Redesigning a Lysozyme Minibinder, One Mutant at a Time

The target is a lysozyme from Pseudomonadota, possibly one domain of a longer protein. The binder is a 70-residue minibinder.

Target sequence: MKVSEDGRALIRRFEGLALRAYQDAAGVWTIGYGHTGEAARQGSSLGEADAEALLRSDLARFEEGVAERLLVPVDQNQFDALVSLAFNIGLAAFGRSTALRRLNAGDVVGAASAMTWWNKATVAGRKRTLPGLVRRRAAEAALFLSGPDYQLPVVATQSGSSCTSRSKVRKS
Starting binder: MTEEEKEEKELEEFKKEPPKLFKKAKKKGISDKLAFAMYVVLKSMEENLEEGDDYDGFEFDFETFLEFLR

Modelled complex:
């Protein structure tokens, strides 16, 4: 399964575009849409088309890694949102996340909630909620919940699906 | 009572005294199920704040949520 154009657009919006390599707050060389590989060297630059090509190349690993960890079917919007999250937090963190565990248990709203918890960093020795990550997580959760099961007005939930039990919706 | 019946009952109880944000979503044509899911997610984010955080952008993140719906 591959990220759609809508999913790539969401990732581009939140990663931002750097046409010249720079060091992030942690001193990591970065270029394009969050790329930290060989092209991200001091003095490097690239055009926007090359940044897009790097993004597509970088996403391949996350597309594969997310797909390998899924035990339930997902729609395109859900896949896009999950790859966007994994791209930002890393596949290792994604693989151990409560969001993935809940999704694999059929708890869609609980998974969306747990996705939004990834909004903190250590700042001056303290764990702090970052407004920019809060906004990104909200966007990813919205995309994740945009499937047909949630767009139908007053229509009953999926009948016969015990995995969509709301008992786990509120918190981990 | 079935699990589906319990879920429907909880949504109906929620709708008896709906939060302002649920009403705002309903005015935009959002289904009851999606509006409830949005509320649950945003409350979960609010409950997940660190001690000492000063976060008052909850309504702004609701508008962000609406912006990214399909």
């Amino acid at each position: 399964m591959k990220v759609s154009e809508d999913g790539r657009a969401l990732i581009r919006r939140f990663e931002g575009l750097a046409l010249r390599a720079y060091q992030d707050a942690a001193g990591v060389w970065t270029i394009g849409y969050g790329h930290t590989g060989e092209a991200a060297r001091q003095g490097s630059s690239l055009g926007e088309a090359d940044a897009e090509a790097l993004l597509r190349s970088d996403l391949a690993r996350f597309e594969e890694g997310v797909a390998e960890r899924l035990l339930v079917p997902v729609d395109q919007n859900q896949f896009d949102a999950l790859v966007s999250l994994a791209f930002n937090i890393g596949l290792a963190a994604f693989g151990r996340s409560t969001a993935l565990r809940r999704l694999n248990a059929g708890d869609v709203v609980g998974a969306a909630s747990a996705m939004t918890w990834w909004n903190k960093a250590t700042v001056a020795g303290r764990k702090r909620t970052l407004p920019g990550l809060v906004r990104r997580r909200a966007a990813e959760a919205a995309l994740f919940l945009s499937g047909p099961d949630y767009q139908l007005p007053v229509v009953a939930t999926q009948s016969g699906s015990s995995c969509t039990s709301r008992s786990k919706v509120r918190k981990s | 009572m079935t699990e589906e019946e319990k879920e429907e009952k909880e949504l109906e109880e929620f709708k008896k005294e709906p939060p302002k944000l649920f009403k705002k979503a309903k005015k935009k044509g959002i289904s009851d199920k999606l509006a409830f899911a949005m509320y649950v997610v945003l409350k979960s984010m609010e409950e997940n704040l660190e001690e000492g955080d000063d976060y008052d952008g909850f309504e702004f993140d609701f508008e962000t949520f609406l912006e990214f719906l399909r």

No binding was measured for any of this: the structures and the outcomes are all computed. Each mutant below was built on the best design so far, the incumbent, and compared with it.

The site on the target is mixed. It has a greasy patch of small residues (Ala112, Ala138, Ala139, Ala141, Ala142) with Leu145 nearby, aromatic Trp117 and Tyr150, a basic pair in Arg13 and Arg135, an acid at Asp6, and a strand around Lys120 and Thr129. In the starting model, the binder's third helix ran along Val109, Ala112 and Tyr150, with Val41 on Ala112 and Ser44 hydrogen-bonded to Trp117. The loop after it, residues 48 to 55, met the strand. The fourth helix set Phe65 on the alanines and Glu67 in salt bridges with Arg13 and Arg135, and the tail ended with Arg70 paired to Asp6.

1. The first mutant carried V41Q in the third helix and T64W in the fourth. Its predicted binding was far weaker, so the starting design remained the incumbent. Val41 had sat against the target's Ala112, and Thr64 had hydrogen-bonded to Arg135; with both changed, the model found no placement it could trust. Glutamine's polarity probably suits the alanine surface poorly, but the pair was tested together and the blame can't be divided.

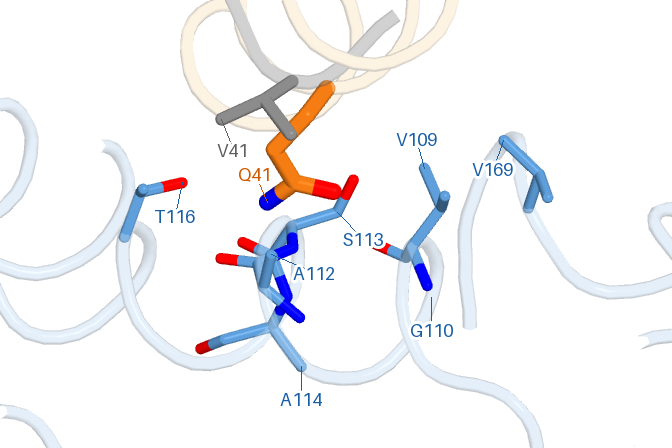
V41Q, with the old side chain in gray, the new one in orange and the target's Val109, Gly110, Ala112, Ser113, Ala114, Thr116 and Val169 in blue; the variant is laid onto the earlier design's pose. Here and below, any dashes link polar atoms that lie close in one sampled model; the discussion ignores those that don't recur across predictions.

2. Next came S31Q, D32E and R70L together. This mutant was predicted to bind far worse, and the incumbent stayed. Ser31 had hydrogen-bonded to the backbone of the target's Tyr150, Asp32 had no lasting contact, and Arg70 had held a salt bridge with Asp6. The modelled complex lost its definition. Leucine has no charge to offer Asp6, which may have contributed, though three mutations moved at once.

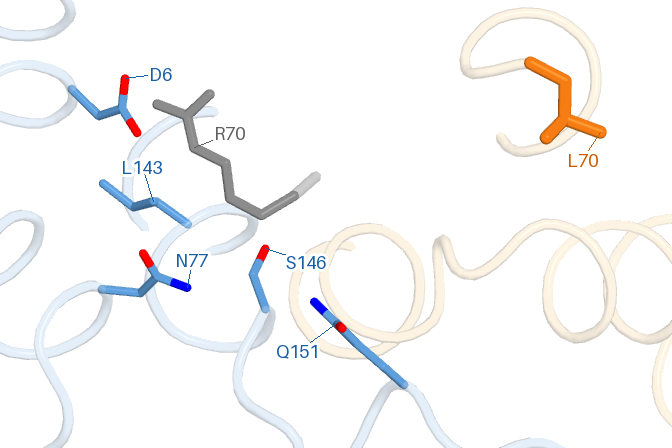
R70L near the target's Asp6, Asn77, Leu143, Ser146 and Gln151, with the variant laid onto the earlier design's pose.

3. L49Q, E50D and D61N were then combined. By the score this mutant was superior, and all three mutations were carried forward. The contacts don't explain why. Gln49 lost Leu49's packing on the target's Thr129, Asp50 touched Lys120 and Thr129 only lightly, and Asn61 stayed at the fringe near Val134 and Ala138. Elsewhere Leu34 gained Leu145, while hydrogen bonds from Asn48 and Thr64 and one of Glu67's salt bridges disappeared.

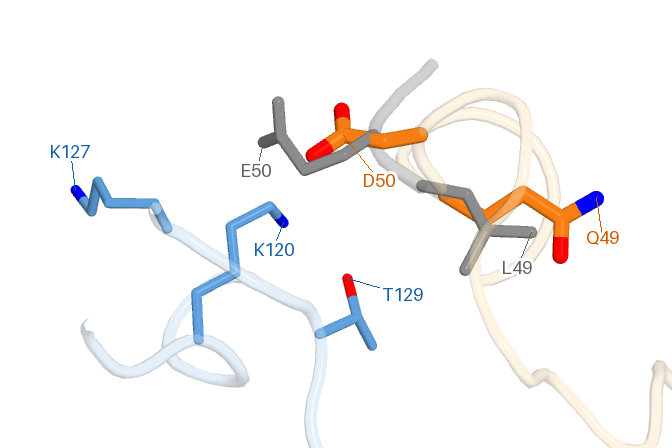
E50D and L49Q beside the target's Lys120, Lys127 and Thr129.

4. E7D, F65Y and R70L made up the following mutant, and its predicted affinity was far lower. The incumbent held. Glu7, in the first helix, had no steady contact; Phe65 had packed on the target's Ala141, Ala142 and Leu145; Arg70 had paired with Asp6 and also hydrogen-bonded to Asn77. None of this survived in a reliable pose. Losing the arginine's charge is again a plausible cause, as is tyrosine's added polarity against a greasy surface, but the trio doesn't separate them.

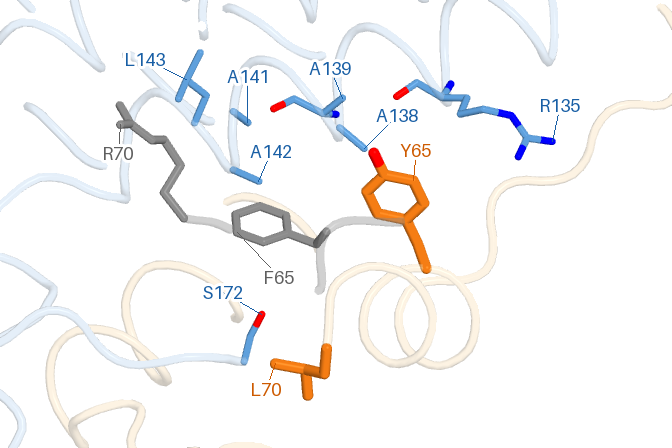
F65Y and R70L with the target's Arg135, Ala138, Ala139, Ala141, Ala142, Leu143 and Ser172, the variant laid onto the earlier design's pose.

5. E7I was tried alone, and it is expected to hurt. It was not kept. Position 7 had no steady contact with the target before or after. The visible change was at a distance: Phe65 picked up Ala138, while Arg70 lost its packing on Asp6, Leu143 and Ser146. That loss fits the lower ranking, but the contacts don't show how residue 7 would cause it.

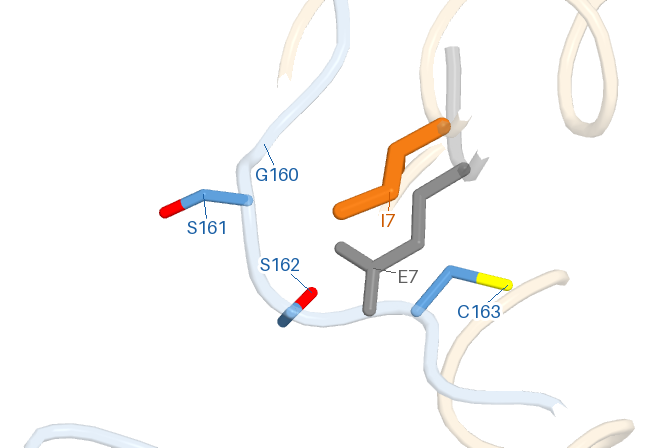
E7I with the target's Gly160, Ser161, Ser162 and Cys163, the old binder laid onto the new pose.

6. I30Y, D54E and F65I formed another triple mutant. Predicted binding was far weaker, and the incumbent was unchanged. Ile30 had no lasting contact and Asp54 only grazed the target's Pro131, whereas Phe65 had been packed on Ala141, Ala142 and Leu145. The new model gave no dependable interface to read, so the contacts can't say which of the three mutations mattered.

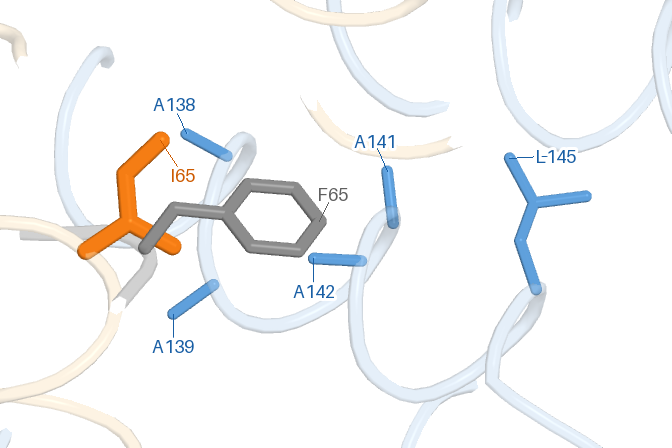
F65I beside the target's Ala138, Ala139, Ala141, Ala142 and Leu145.

7. D53V, in the loop, was paired with F60Y, early in the fourth helix. The mutant was predicted to bind better, and both mutations joined the incumbent. Directly, each position gave something up: Asp53 lost a hydrogen bond to the target's Thr129, and residue 60 its packing on Arg135. Nearby, however, Asp50 now hydrogen-bonded to the backbone of Thr129, and Thr64 regained its hydrogen bond to Arg135 and packed on Ala139. Those gains may account for the improvement, though not for each mutation's share.

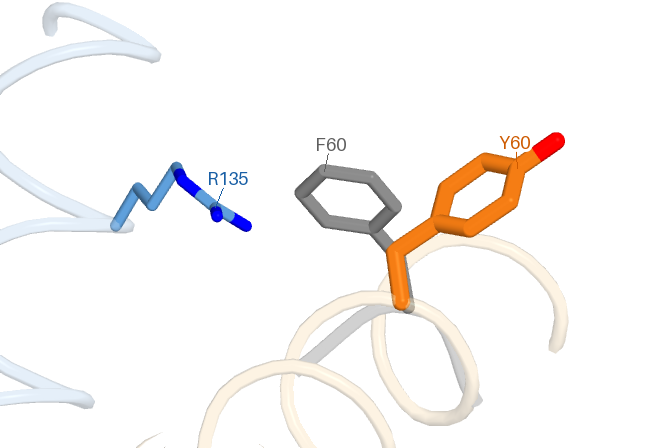
F60Y near the target's Arg135.

8. S44Q, a single mutation on the third helix, left predicted binding about the same, and the incumbent kept its serine. Ser44's hydrogen bond to the target's Trp117 gave way to packing by Gln44 on Ser113. Ala37 also lost Val109, and Asn48 lost its backbone hydrogen bond to Lys120. In the model, then, these contacts could go at little net cost.

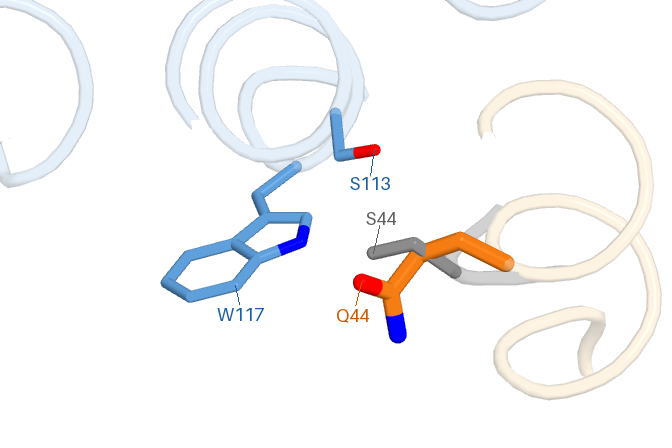
S44Q with the target's Ser113 and Trp117.

9. S44L came with D50E. This mutant was inferior by the score, and by a wide margin, so neither mutation was kept. Ser44 had bonded to the target's Trp117, and Asp50 had hydrogen-bonded to Thr129 through both its backbone and its side chain. The replacement complex could not be placed with confidence. Glutamate keeps aspartate's charge but is longer, which may have disturbed the fit at Thr129; even so, the starting design had carried Glu50, and leucine arrived at the same time.

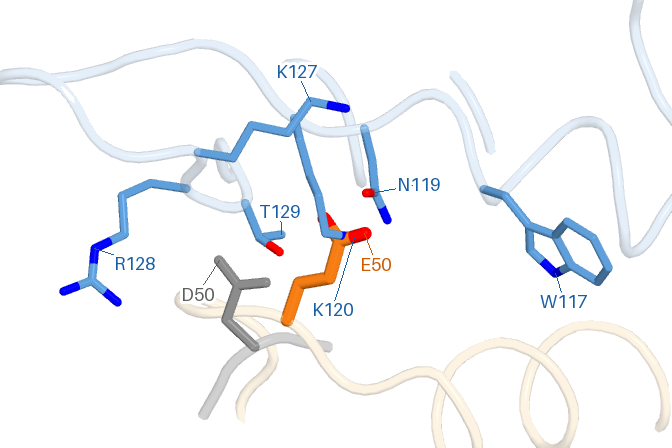
D50E among the target's Trp117, Asn119, Lys120, Lys127, Arg128 and Thr129, the variant laid onto the earlier design's pose.

10. V41S and F65L were introduced together, and the pair is expected to hurt badly. The incumbent stayed. Val41 had packed on the target's Ala112 and Ser113, and Phe65 on Ala141, Ala142 and Leu145. Afterwards neither had a contact that could be trusted. Serine, like the glutamine tried earlier at 41, is more polar than valine, a likely handicap beside Ala112, but Leu65 could equally be responsible.

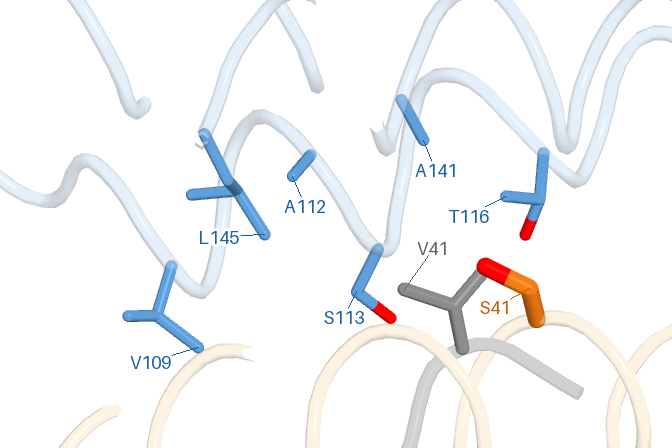
V41S with the target's Val109, Ala112, Ser113, Thr116, Ala141 and Leu145.

11. N48I, N61F and F65T followed. Predicted affinity was lower, and the incumbent carried on. Ile48 lost the backbone hydrogen bond to the target's Lys120 and kept only faint contacts. Phe61 took up packing on Ala138, Ala141 and Ala142, while Thr65 did little more than brush Ala142 and Ser146. The whole pose shifted, bringing the binder's Glu3 close to the target's Asp107, and like charges repel. That may be part of the cost, as may Asp50's lost hydrogen bonds to Thr129.

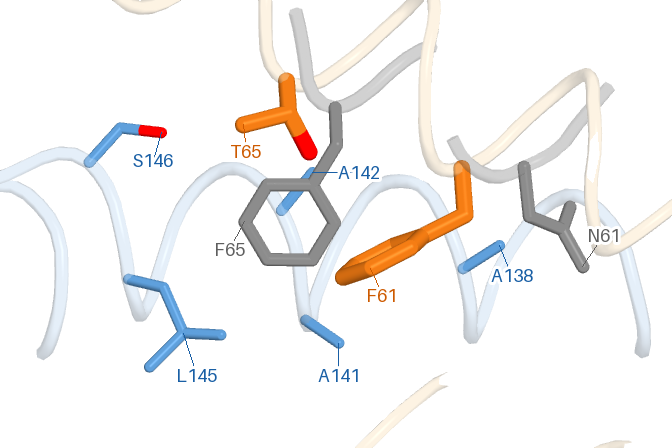
F65T and N61F beside the target's Ala138, Ala141, Ala142, Leu145 and Ser146, the old binder laid onto the new pose.

12. K33R, on the third helix, was joined by L69F near the tail. The mutant was predicted to bind far worse, and both mutations were dropped. Arg33 itself looked well placed: it stayed on the target's Tyr150 and added a hydrogen bond to the backbone of Asp149. Phe69 moved from Ala142 to Ser146, and the pose shifted. Asn48 lost its bond to Lys120, Thr64 its bond to Arg135, and Phe65 its packing on Leu145. Phenylalanine's bulk may have forced the shift, but that is a guess from a paired test.

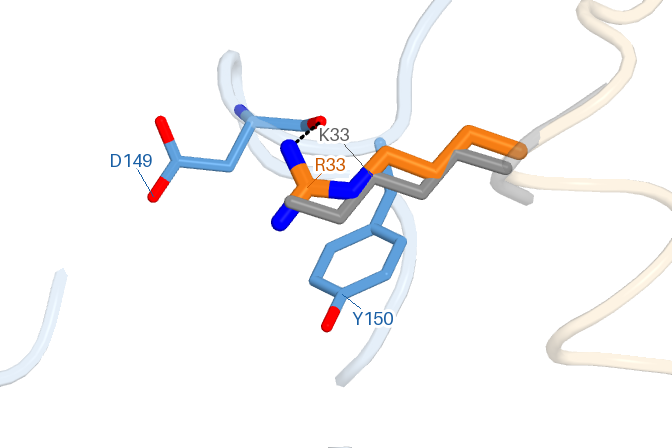
K33R with the target's Asp149 and Tyr150.

13. F65M was tested on its own. Predicted binding was stronger, and methionine became part of the incumbent. Phe65 had packed on the target's Ala141, Ala142 and Leu145; Met65 kept both alanines and exchanged Leu145 for Ala138. Tyr60 also gained a hydrogen bond to Arg135, while Asn48 lost its backbone one to Lys120. Methionine is nonpolar and unbranched, which probably suits a surface of small alanines.

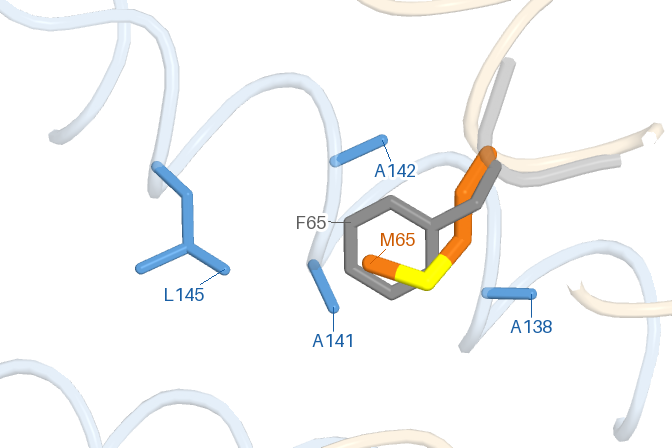
F65M beside the target's Ala138, Ala141, Ala142 and Leu145.

14. Y60F, also alone, made no real difference to predicted affinity, so the incumbent kept its tyrosine. Tyr60 had hydrogen-bonded to and packed on the target's Arg135. Phenylalanine has no hydroxyl, and it held no steady contact there. The bond to Arg135 therefore seems to be worth little in the model.

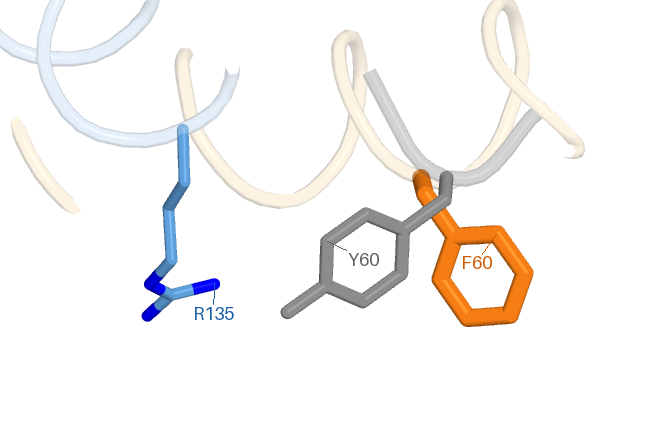
Y60F near the target's Arg135.

15. E7I returned, this time with P18R. The mutant was superior by the score, and both mutations were carried forward. Neither new residue made a steady contact with the target. Asn48 recovered its backbone hydrogen bond to Lys120 and Arg70 packed on Asn77 and Ser146, but Ser31 lost its bond to the backbone of Tyr150. Ile7 had looked harmful alone in an earlier incumbent. Whether P18R or the changed background made the difference remains open.

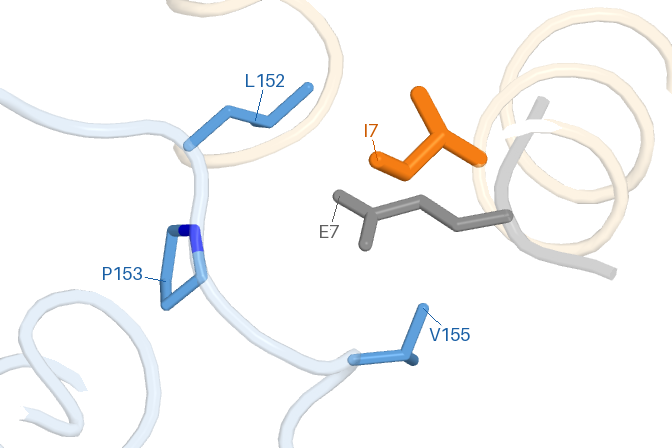
E7I with the target's Leu152, Pro153 and Val155, the old binder laid onto the new pose.

16. M65L changed only the residue on the alanine patch. Predicted binding was far weaker, and methionine stayed. Met65 had packed on the target's Ala138, Ala141 and Ala142; with leucine, the model lost any convincing docked arrangement. Both side chains are greasy, so polarity is not the answer. Leucine's branched shape may fit less well, but the contacts don't prove it.

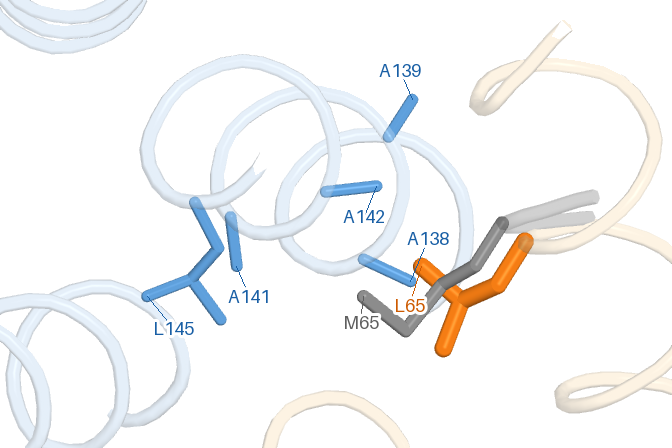
M65L among the target's Ala138, Ala139, Ala141, Ala142 and Leu145.

17. F36A, on the third helix, was another single mutation. It is expected to help, and it was carried forward. Neither the phenylalanine nor the alanine had a steady contact with the target, and no other contact changed notably. The interface offers no explanation.

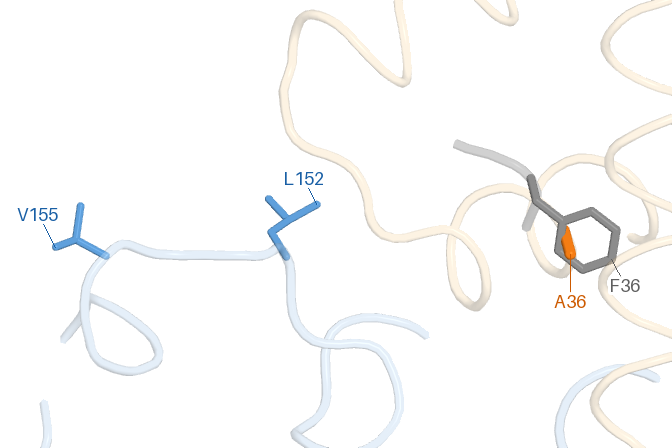
F36A with the target's Leu152 and Val155.

18. K9L, D54F and G57A were added together. Predicted affinity was higher, and all three entered the incumbent. Leu9 and Ala57 made no steady contact, but Phe54 packed on the target's Pro131 and Val134, where Asp54 had none. Asn48 gained a backbone hydrogen bond to Asn119, and Asp50 bonded to Thr129 through backbone and side chain alike. A nonpolar ring beside proline and valine is a sensible source of the gain, though its two companions were never tested apart from it.

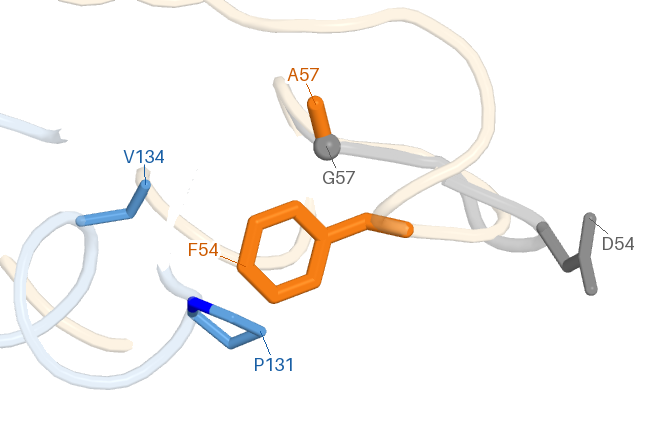
D54F and G57A near the target's Pro131 and Val134, the old binder laid onto the new pose.

That last mutant is the best design overall, and it is predicted to bind far better than the starting one. It carries E7I, K9L, P18R, F36A, L49Q, E50D, D53V, D54F, G57A, F60Y, D61N and F65M.

Final binder: MTEEEKIELELEEFKKERPKLFKKAKKKGISDKLAAAMYVVLKSMEENQDEGVFYDAFEYNFETMLEFLR

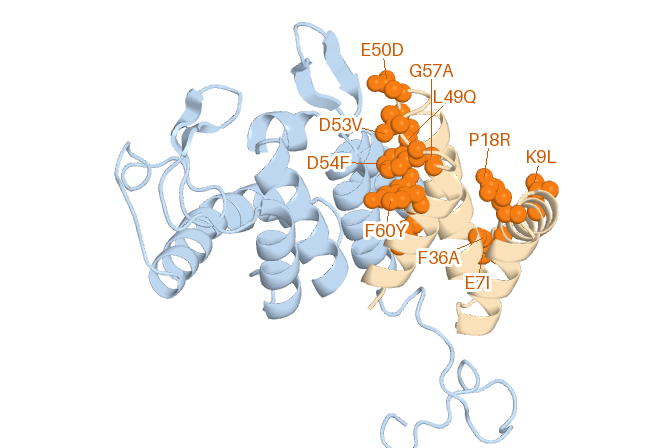
The whole final complex, with the target in pale blue, the binder in pale orange and the side chains that differ from the start as orange spheres.

What this target wants from a binder

The clearest lesson is at position 65, which faces the target's alanine patch. The predictions favor methionine there: it beat phenylalanine and far outranked leucine, each in a single-mutation test. Tyrosine, isoleucine and threonine appeared only in losing combinations. Being greasy isn't enough; shape seems to count too.

Position 41, against Ala112, is best left as a small nonpolar valine, since glutamine and serine both appeared in mutants that fell far behind, though never alone. At the tail, Arg70 looks worth keeping near Asp6, Leu143 and Ser146; leucine there featured in two heavy losses, again with company. Glu67, never mutated, supplies the negative charge that meets Arg13 and Arg135 in the final model.

In the loop, Asn48 and Asp50 give the final model its hydrogen bonds to the strand, and Asp50 is the safer acid on present evidence. Phenylalanine at 54 is a promising nonpolar partner for Pro131 and Val134, with its own share untested. Position 44 tolerates serine or glutamine, while leucine is doubtful. Position 60 accepts tyrosine or phenylalanine about equally.

The predictions advise against polar side chains on the alanine surface, and against giving up the charge at 70. They also warn against judging a mutation by its own contacts alone: F36A helped without touching the target, and E7I fared differently in different company.